The target is a bacterial leucine-rich repeat domain-containing protein, possibly a single domain of it.

Target sequence: MLKIAQNDEHQEVNFRLEGPSVTDAQLAPLRDVTNLVHLNLGKTSVTDSGLAAIKGLTQLTELHLEETKITDKGLASLKDLKNLTYLNLYGTAITDAGFDHLKGLTNLRHLYIWQTKVTEAGVKKLKAVLPNLEIVTGGESEVKK

Starting minibinder: SSEVQAIVNDYFQGKISKEEFIKRIEKVLEKAPKSLKKYRKLLKFLINMAKKYPKNRRATYDFYESRKDLLQ

Predicted structure:
Amino acid sequence: MLKIAQNDEHQEVNFRLEGPSVTDAQLAPLRDVTNLVHLNLGKTSVTDSGLAAIKGLTQLTELHLEETKITDKGLASLKDLKNLTYLNLYGTAITDAGFDHLKGLTNLRHLYIWQTKVTEAGVKKLKAVLPNLEIVTGGESEVKK
Amino acid sequence: SSEVQAIVNDYFQGKISKEEFIKRIEKVLEKAPKSLKKYRKLLKFLINMAKKYPKNRRATYDFYESRKDLLQ
Repeated sequence: MLKIAQNDEHQEVNFRLEGPSVTDAQLAPLRDVTNLVHLNLGKTSVTDSGLAAIKGLTQLTELHLEETKITDKGLASLKDLKNLTYLNLYGTAITDAGFDHLKGLTNLRHLYIWQTKVTEAGVKKLKAVLPNLEIVTGGESEVKK
Repeated sequence: SSEVQAIVNDYFQGKISKEEFIKRIEKVLEKAPKSLKKYRKLLKFLINMAKKYPKNRRATYDFYESRKDLLQ
């Protein structure tokens, strides 16, 4: 079941409670929700292909993708979401190479990457490009050298 | 457990300081059976998250929310 929280000018959509039953098909209608500011796809079965539905949602400020099947390729759909301030990638197969798609997100303030394939080198490189970004790597034992 | 959830909620909401958060989680860790290795590891990570990101309480909250299924 789609959960929507609304105010007069902004919409929020949260698929997390529906979980793995949410697939790429449920994302297609999002193309038309142009005032969407918060989207939670965490723990759903969405993939890189499904993210194409959100690439035009330029009002998005918060995006949860934790524990989904997305990869570096799927991050290409985010490159124009210039209003993003929060991006959660916990538990995905993202690597340092995926960060190339995030370099233009100059409003990004918090990026969550624990339990990914990102390394310390990737973190340093992205921080150099986005100096106001806090990259949350989890506890000290979570980040590989 | 419901005790850890309440502590994490209070910290996220600004009701307790970082120092008080750490103190309370350390007390839970002291009581936790040594055999509960994953649970004890989560508690240690929560402490580390609060220390590492003291100005970003949401980071600690989101970390707990992503891992709390391991406690059920």

Every structure and binding outcome here is computed, and none is measured.

The first variant, Y53L, is a much poorer predicted binder than the starting design. The binder's Tyr53, in the loop after helix 3, lies against the target's Glu134 and Val136 and hydrogen bonds to Thr137, including its backbone. With leucine, the model cannot place the binder reliably. Leucine keeps a hydrophobic surface but has neither ring nor hydroxyl, and this site probably needs one or both.

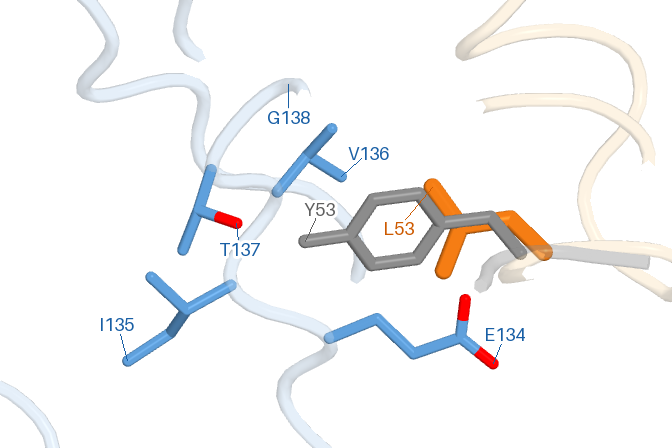
Y53L beside target residues Glu134 to Gly138, with the old side chain gray, the new one orange and the target's residues blue. Throughout, dashed lines are the polar contacts of just the one model drawn; the text follows the consensus of the predictions, so the two can differ.

E65D, in helix 4, is predicted to be harmless but no help. The binder's Glu65 only grazes the target's Arg16, whereas the shorter aspartate forms a salt bridge and a backbone hydrogen bond with it. These bring no gain, perhaps because water competes for such pairings, and the edit is not kept.

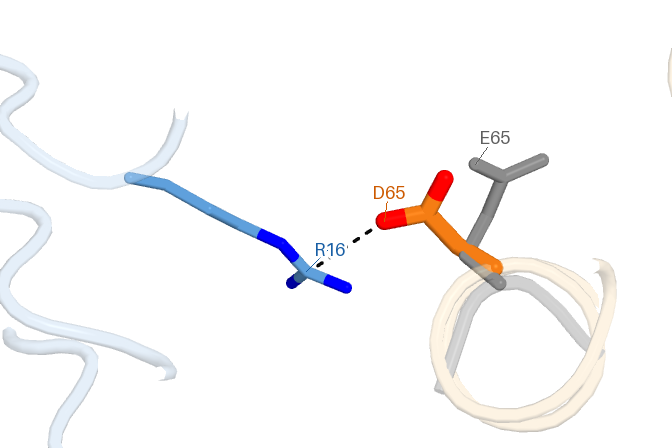
E65D with the target's Arg16.

Together, Y53H and F63H are predicted to be very harmful, and the binder's position becomes uncertain. Histidine offers a smaller, more polar ring both where Tyr53 bonds to the target's Thr137 and where Phe63, in helix 4, rests on the target's Trp114. Either change could be responsible.

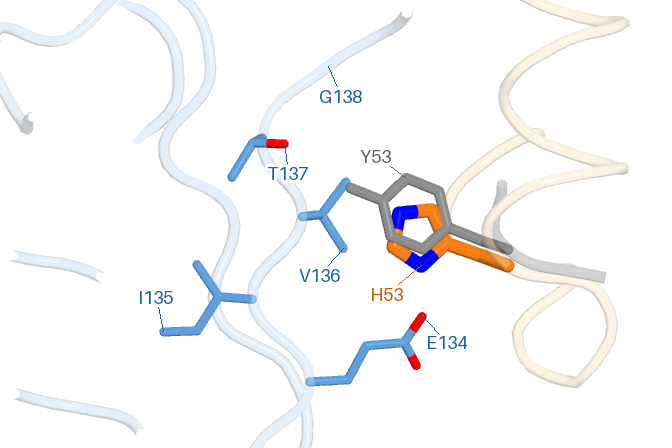
Y53H with target residues Glu134 to Gly138.

Y53M gives a far poorer predicted binder, again without a dependable placement. Methionine is long and flexible, but it cannot reproduce tyrosine's flat face against the target's Val136 or its hydroxyl near Thr137. Taken with the leucine result, this suggests that hydrophobic bulk alone is not enough here.

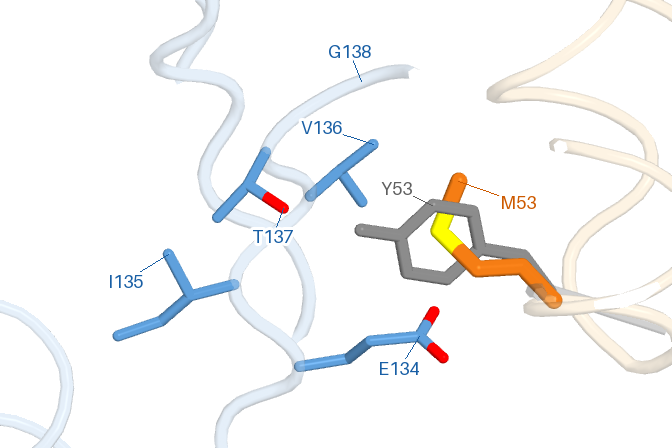
Y53M, overlaid on the earlier design's pose, with target residues Glu134 to Gly138.

With D62Y, the design becomes a much better predicted binder. The binder's Asp62, in helix 4, hydrogen bonds to the target's Tyr86 and touches Tyr112. Tyrosine gives up that bond but spreads across the target's His64, Tyr90, Tyr112 and Trp114. Covering this aromatic patch plausibly outweighs both that loss and the loss of a hydrogen bond from the binder's Lys52 to the target's Thr137. This variant becomes the running best.

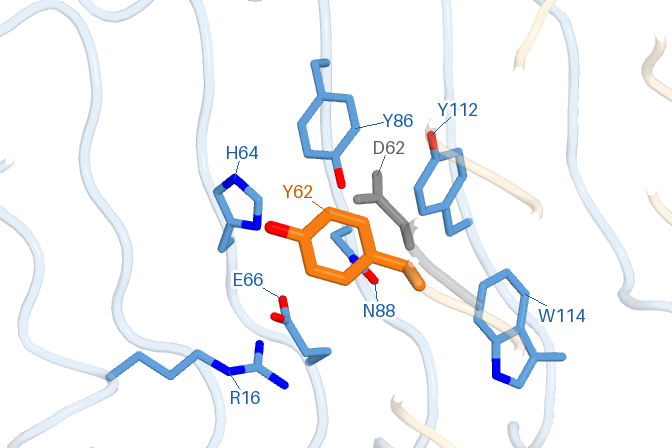
D62Y among the target's Arg16, His64, Glu66, Tyr86, Asn88, Tyr112 and Trp114.

Next, F63I is predicted to do great harm. In the running best, Phe63 sits against the target's Trp114 and Gly138, and with isoleucine no convincing complex emerges. A flat ring can lie close to both a tryptophan and the exposed backbone of a glycine, which a short, branched side chain probably cannot do.

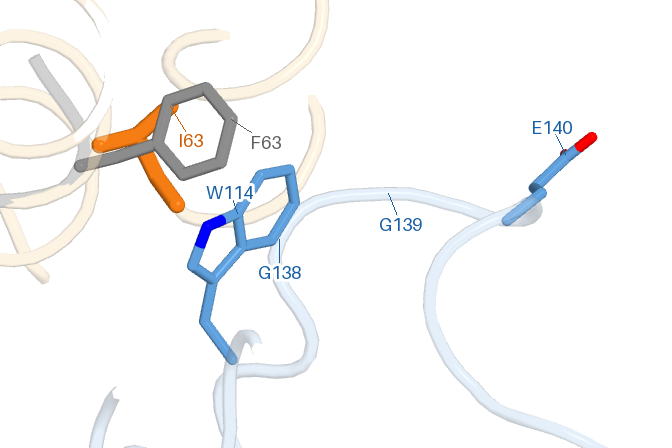
F63I with the target's Trp114, Gly138, Gly139 and Glu140.

Y62E with F63Y yields a better predicted binder. Tyr63 keeps the ring contacts with the target's Trp114 and Gly138, and now also touches and hydrogen bonds to Glu140. The binder's Glu62 trades broad aromatic coverage for a hydrogen bond to the target's Tyr86, stays against Tyr112, and sits near the like-charged Glu66. The binder's Asn56 and the backbone of Ala59 lose hydrogen bonds to Tyr112. The new hydroxyl is an appealing explanation, but neither edit is tested alone. Both enter the running best.

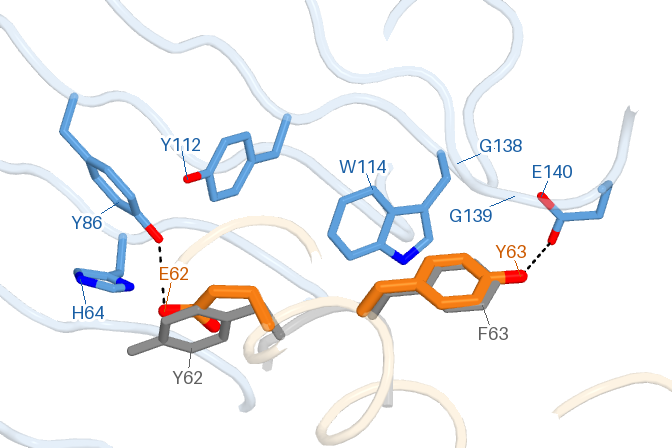
Y62E and F63Y with the target's His64, Tyr86, Tyr112, Trp114 and Gly138 to Glu140.

F45K, in helix 3, is predicted to be harmful. The binder's Phe45 leans on the target's Gly139 and Glu140, while lysine forms a salt bridge with Glu142. The binder's Tyr63 also shifts from Glu140 to Glu142, and its Arg67 loses a salt bridge with Glu140. The new pairing, even with a restored bond from Asn56 to the target's Tyr112, apparently does not repay the weakened hold on Glu140.

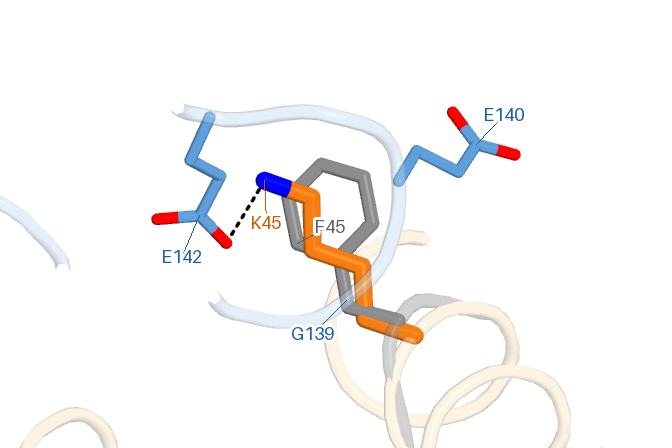
F45K with the target's Gly139, Glu140 and Glu142.

The opposite charge, F45D, leaves predicted binding about where it was. Aspartate still touches the target's Gly139, though it sits near the like-charged Glu142. The binder's Asn48 and Lys52 lose their backbone bonds to Gly139 and Gly138, while Tyr63 picks up Glu142 and Asn56 bonds to Tyr112. Simple charge matching would rank lysine above aspartate, so the difference may lie in the Glu140 contacts of Tyr63 and Arg67, which survive here. Phe45 stays.

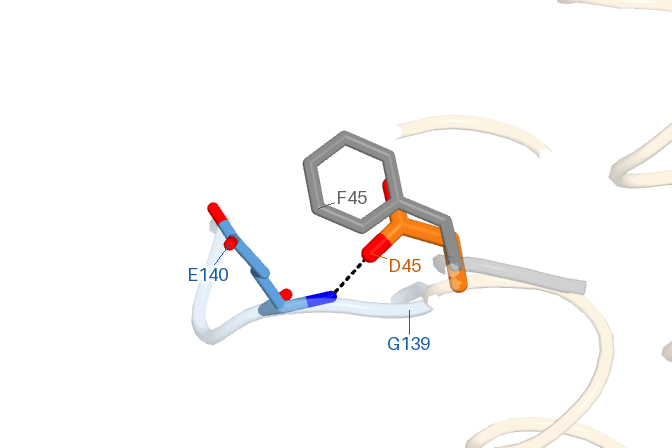
F45D with the target's Gly139 and Glu140.

Combining F45L and A59E makes a far poorer predicted binder, with no trustworthy arrangement on the target. Ala59, in helix 4, fits against the target's Tyr112 and Val136, where a larger, charged side chain could be crowded and cut off from water. Since position 45 tolerates aspartate, A59E is the likelier cause, though this variant cannot separate the two.

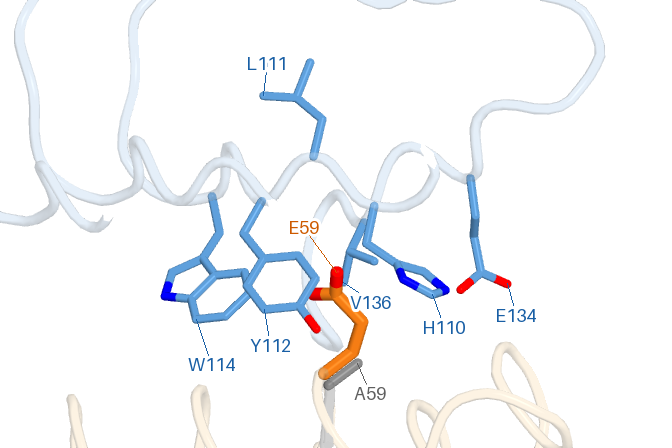
A59E, overlaid on the earlier design's pose, with the target's His110, Leu111, Tyr112, Trp114, Glu134 and Val136.

D69F makes no appreciable difference to predicted binding. Asp69, in helix 4, pairs with the target's Lys43 in the starting design but has no lasting contact in the running best. Phenylalanine finds none either, so the ring seems to have nothing to bury itself against. The edit is dropped.

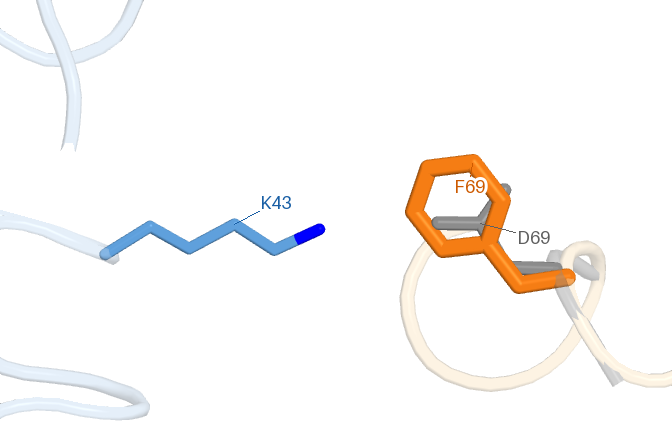
D69F with the target's Lys43.

The pair K51R and R58L is predicted to be strongly harmful, leaving the binding geometry unresolved. Lys51, in helix 3, has no persistent contact, and arginine preserves its charge. Arg58, in helix 4, forms a salt bridge with the target's Glu62 and lies along Tyr86. Leucine cannot make that bridge, which makes R58L the stronger suspect, although it is not tested alone.

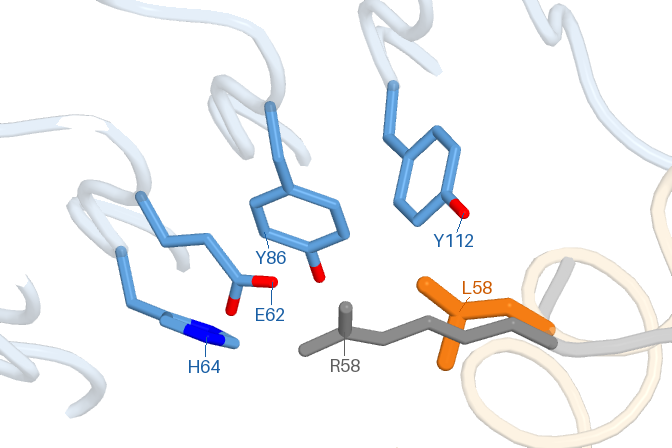
R58L, overlaid on the earlier design's pose, with the target's Glu62, His64, Tyr86 and Tyr112.

Y63I produces a much poorer predicted binder. Isoleucine still meets the target's Trp114 but loses Gly138 and Glu140, hydrogen bond included. The binder's Phe45 and Arg67 leave Glu140 and settle against Trp114, and Ser66 loses its hydrogen bond to that tryptophan. As with F63I, the likely lesson is that position 63 needs a broad ring to span the target's Trp114 and the loop around Gly138.

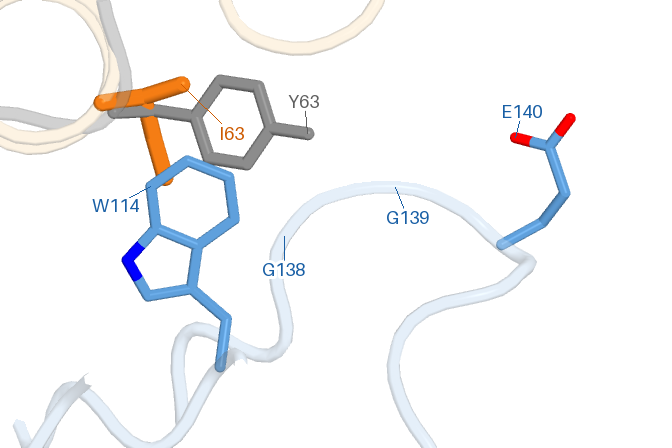
Y63I with the target's Trp114, Gly138, Gly139 and Glu140.

When K52R and Y53H are made together, the change is predicted to be very harmful. Lys52, in helix 3, hydrogen bonds to the backbone of the target's Gly138, whereas arginine only brushes that stretch. His53 keeps contact with the target's Glu134 and Val136 and bonds to Glu134, but no longer to Thr137. The binder's Phe45 and Asn48 also lose contacts at Gly139. Helix 3 seems to lose its grip on this loop, though the blame cannot be divided between the edits.

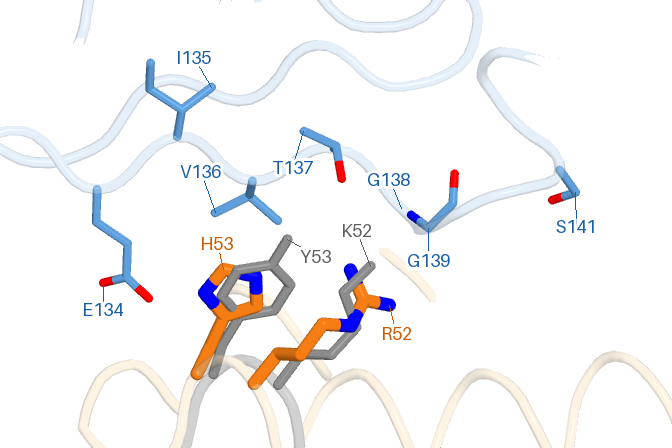
K52R and Y53H with target residues Glu134 to Gly139 and Ser141.

A variant carrying K51E and E62D is a poorer predicted binder. Position 51 stays clear of the target with either charge. The binder's Asp62 keeps the hydrogen bond to the target's Tyr86 and the contact with Tyr112, and adds Trp114, while Tyr63 no longer packs against Glu140. These small shifts do not clearly explain the decline, and either edit may contribute.

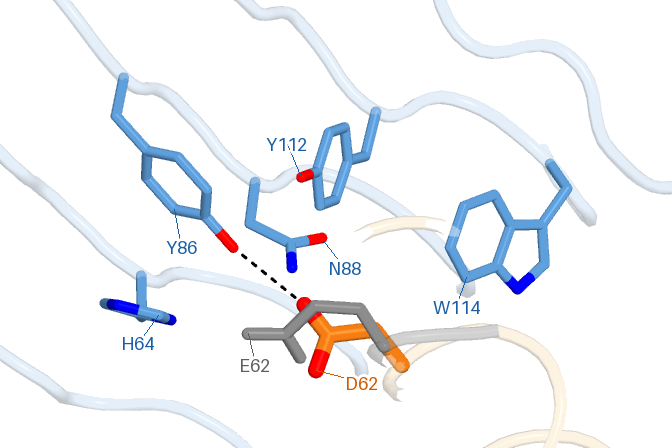
E62D with the target's His64, Tyr86, Asn88, Tyr112 and Trp114.

L70E, in helix 4, is predicted to be helpful. Neither leucine nor glutamate makes a sustained contact with the target, but elsewhere the binder's Lys52 gains a hydrogen bond to the target's Ser141. Any effect is presumably indirect, and the contacts do not reveal how it arises. The edit joins the running best.

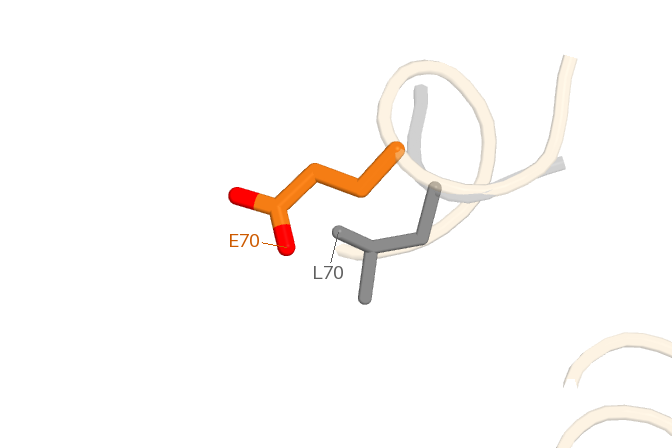
L70E, with no target residue near enough to be drawn.

That variant is the best overall. It differs from the start by D62E, F63Y and L70E, and is a far better predicted binder with a confidently modelled interface.

Final design: SSEVQAIVNDYFQGKISKEEFIKRIEKVLEKAPKSLKKYRKLLKFLINMAKKYPKNRRATYEYYESRKDELQ

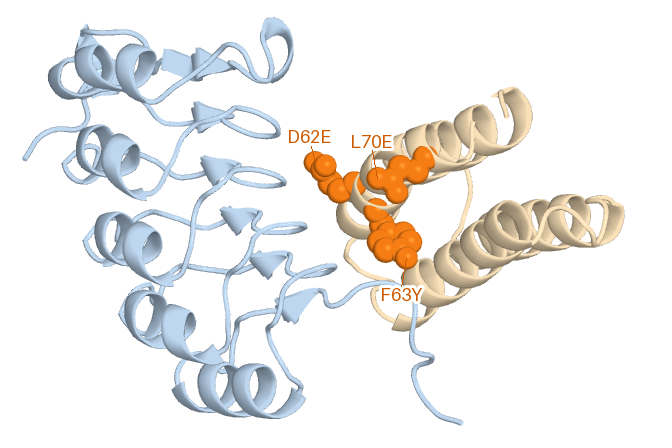
The final complex, with the target pale blue, the binder pale orange and the side chains that differ from the start as orange spheres.

For this target, the predictions favor a binder that covers the aromatic patch around Tyr112 and Trp114 while holding the stretch from Glu134 to Val143. Two binder rings have the clearest support. Position 53 favors tyrosine, lying on the target's Val136 and bonding to Thr137. Position 63 favors phenylalanine or tyrosine between the target's Trp114 and Gly138, with tyrosine also bonding to Glu140. Aliphatic replacements fare badly at both, as do the variants containing histidine.

At binder position 62, tyrosine beats aspartate on its own, and glutamate works alongside Tyr63. Paired edits suggest, less firmly, keeping a small residue at 59, arginine at 58 for the target's Glu62, and lysine at 52 for the backbone around Gly138. Binder positions 45, 65 and 69 tolerate some change, and 70 favors glutamate over leucine without a direct contact.

The predictions weigh against disturbing the binder's contacts with the target's Thr137 and Glu140, and against counting on a new salt bridge alone: the one to Arg16 brings no gain, and the one to Glu142 comes with poorer predicted binding.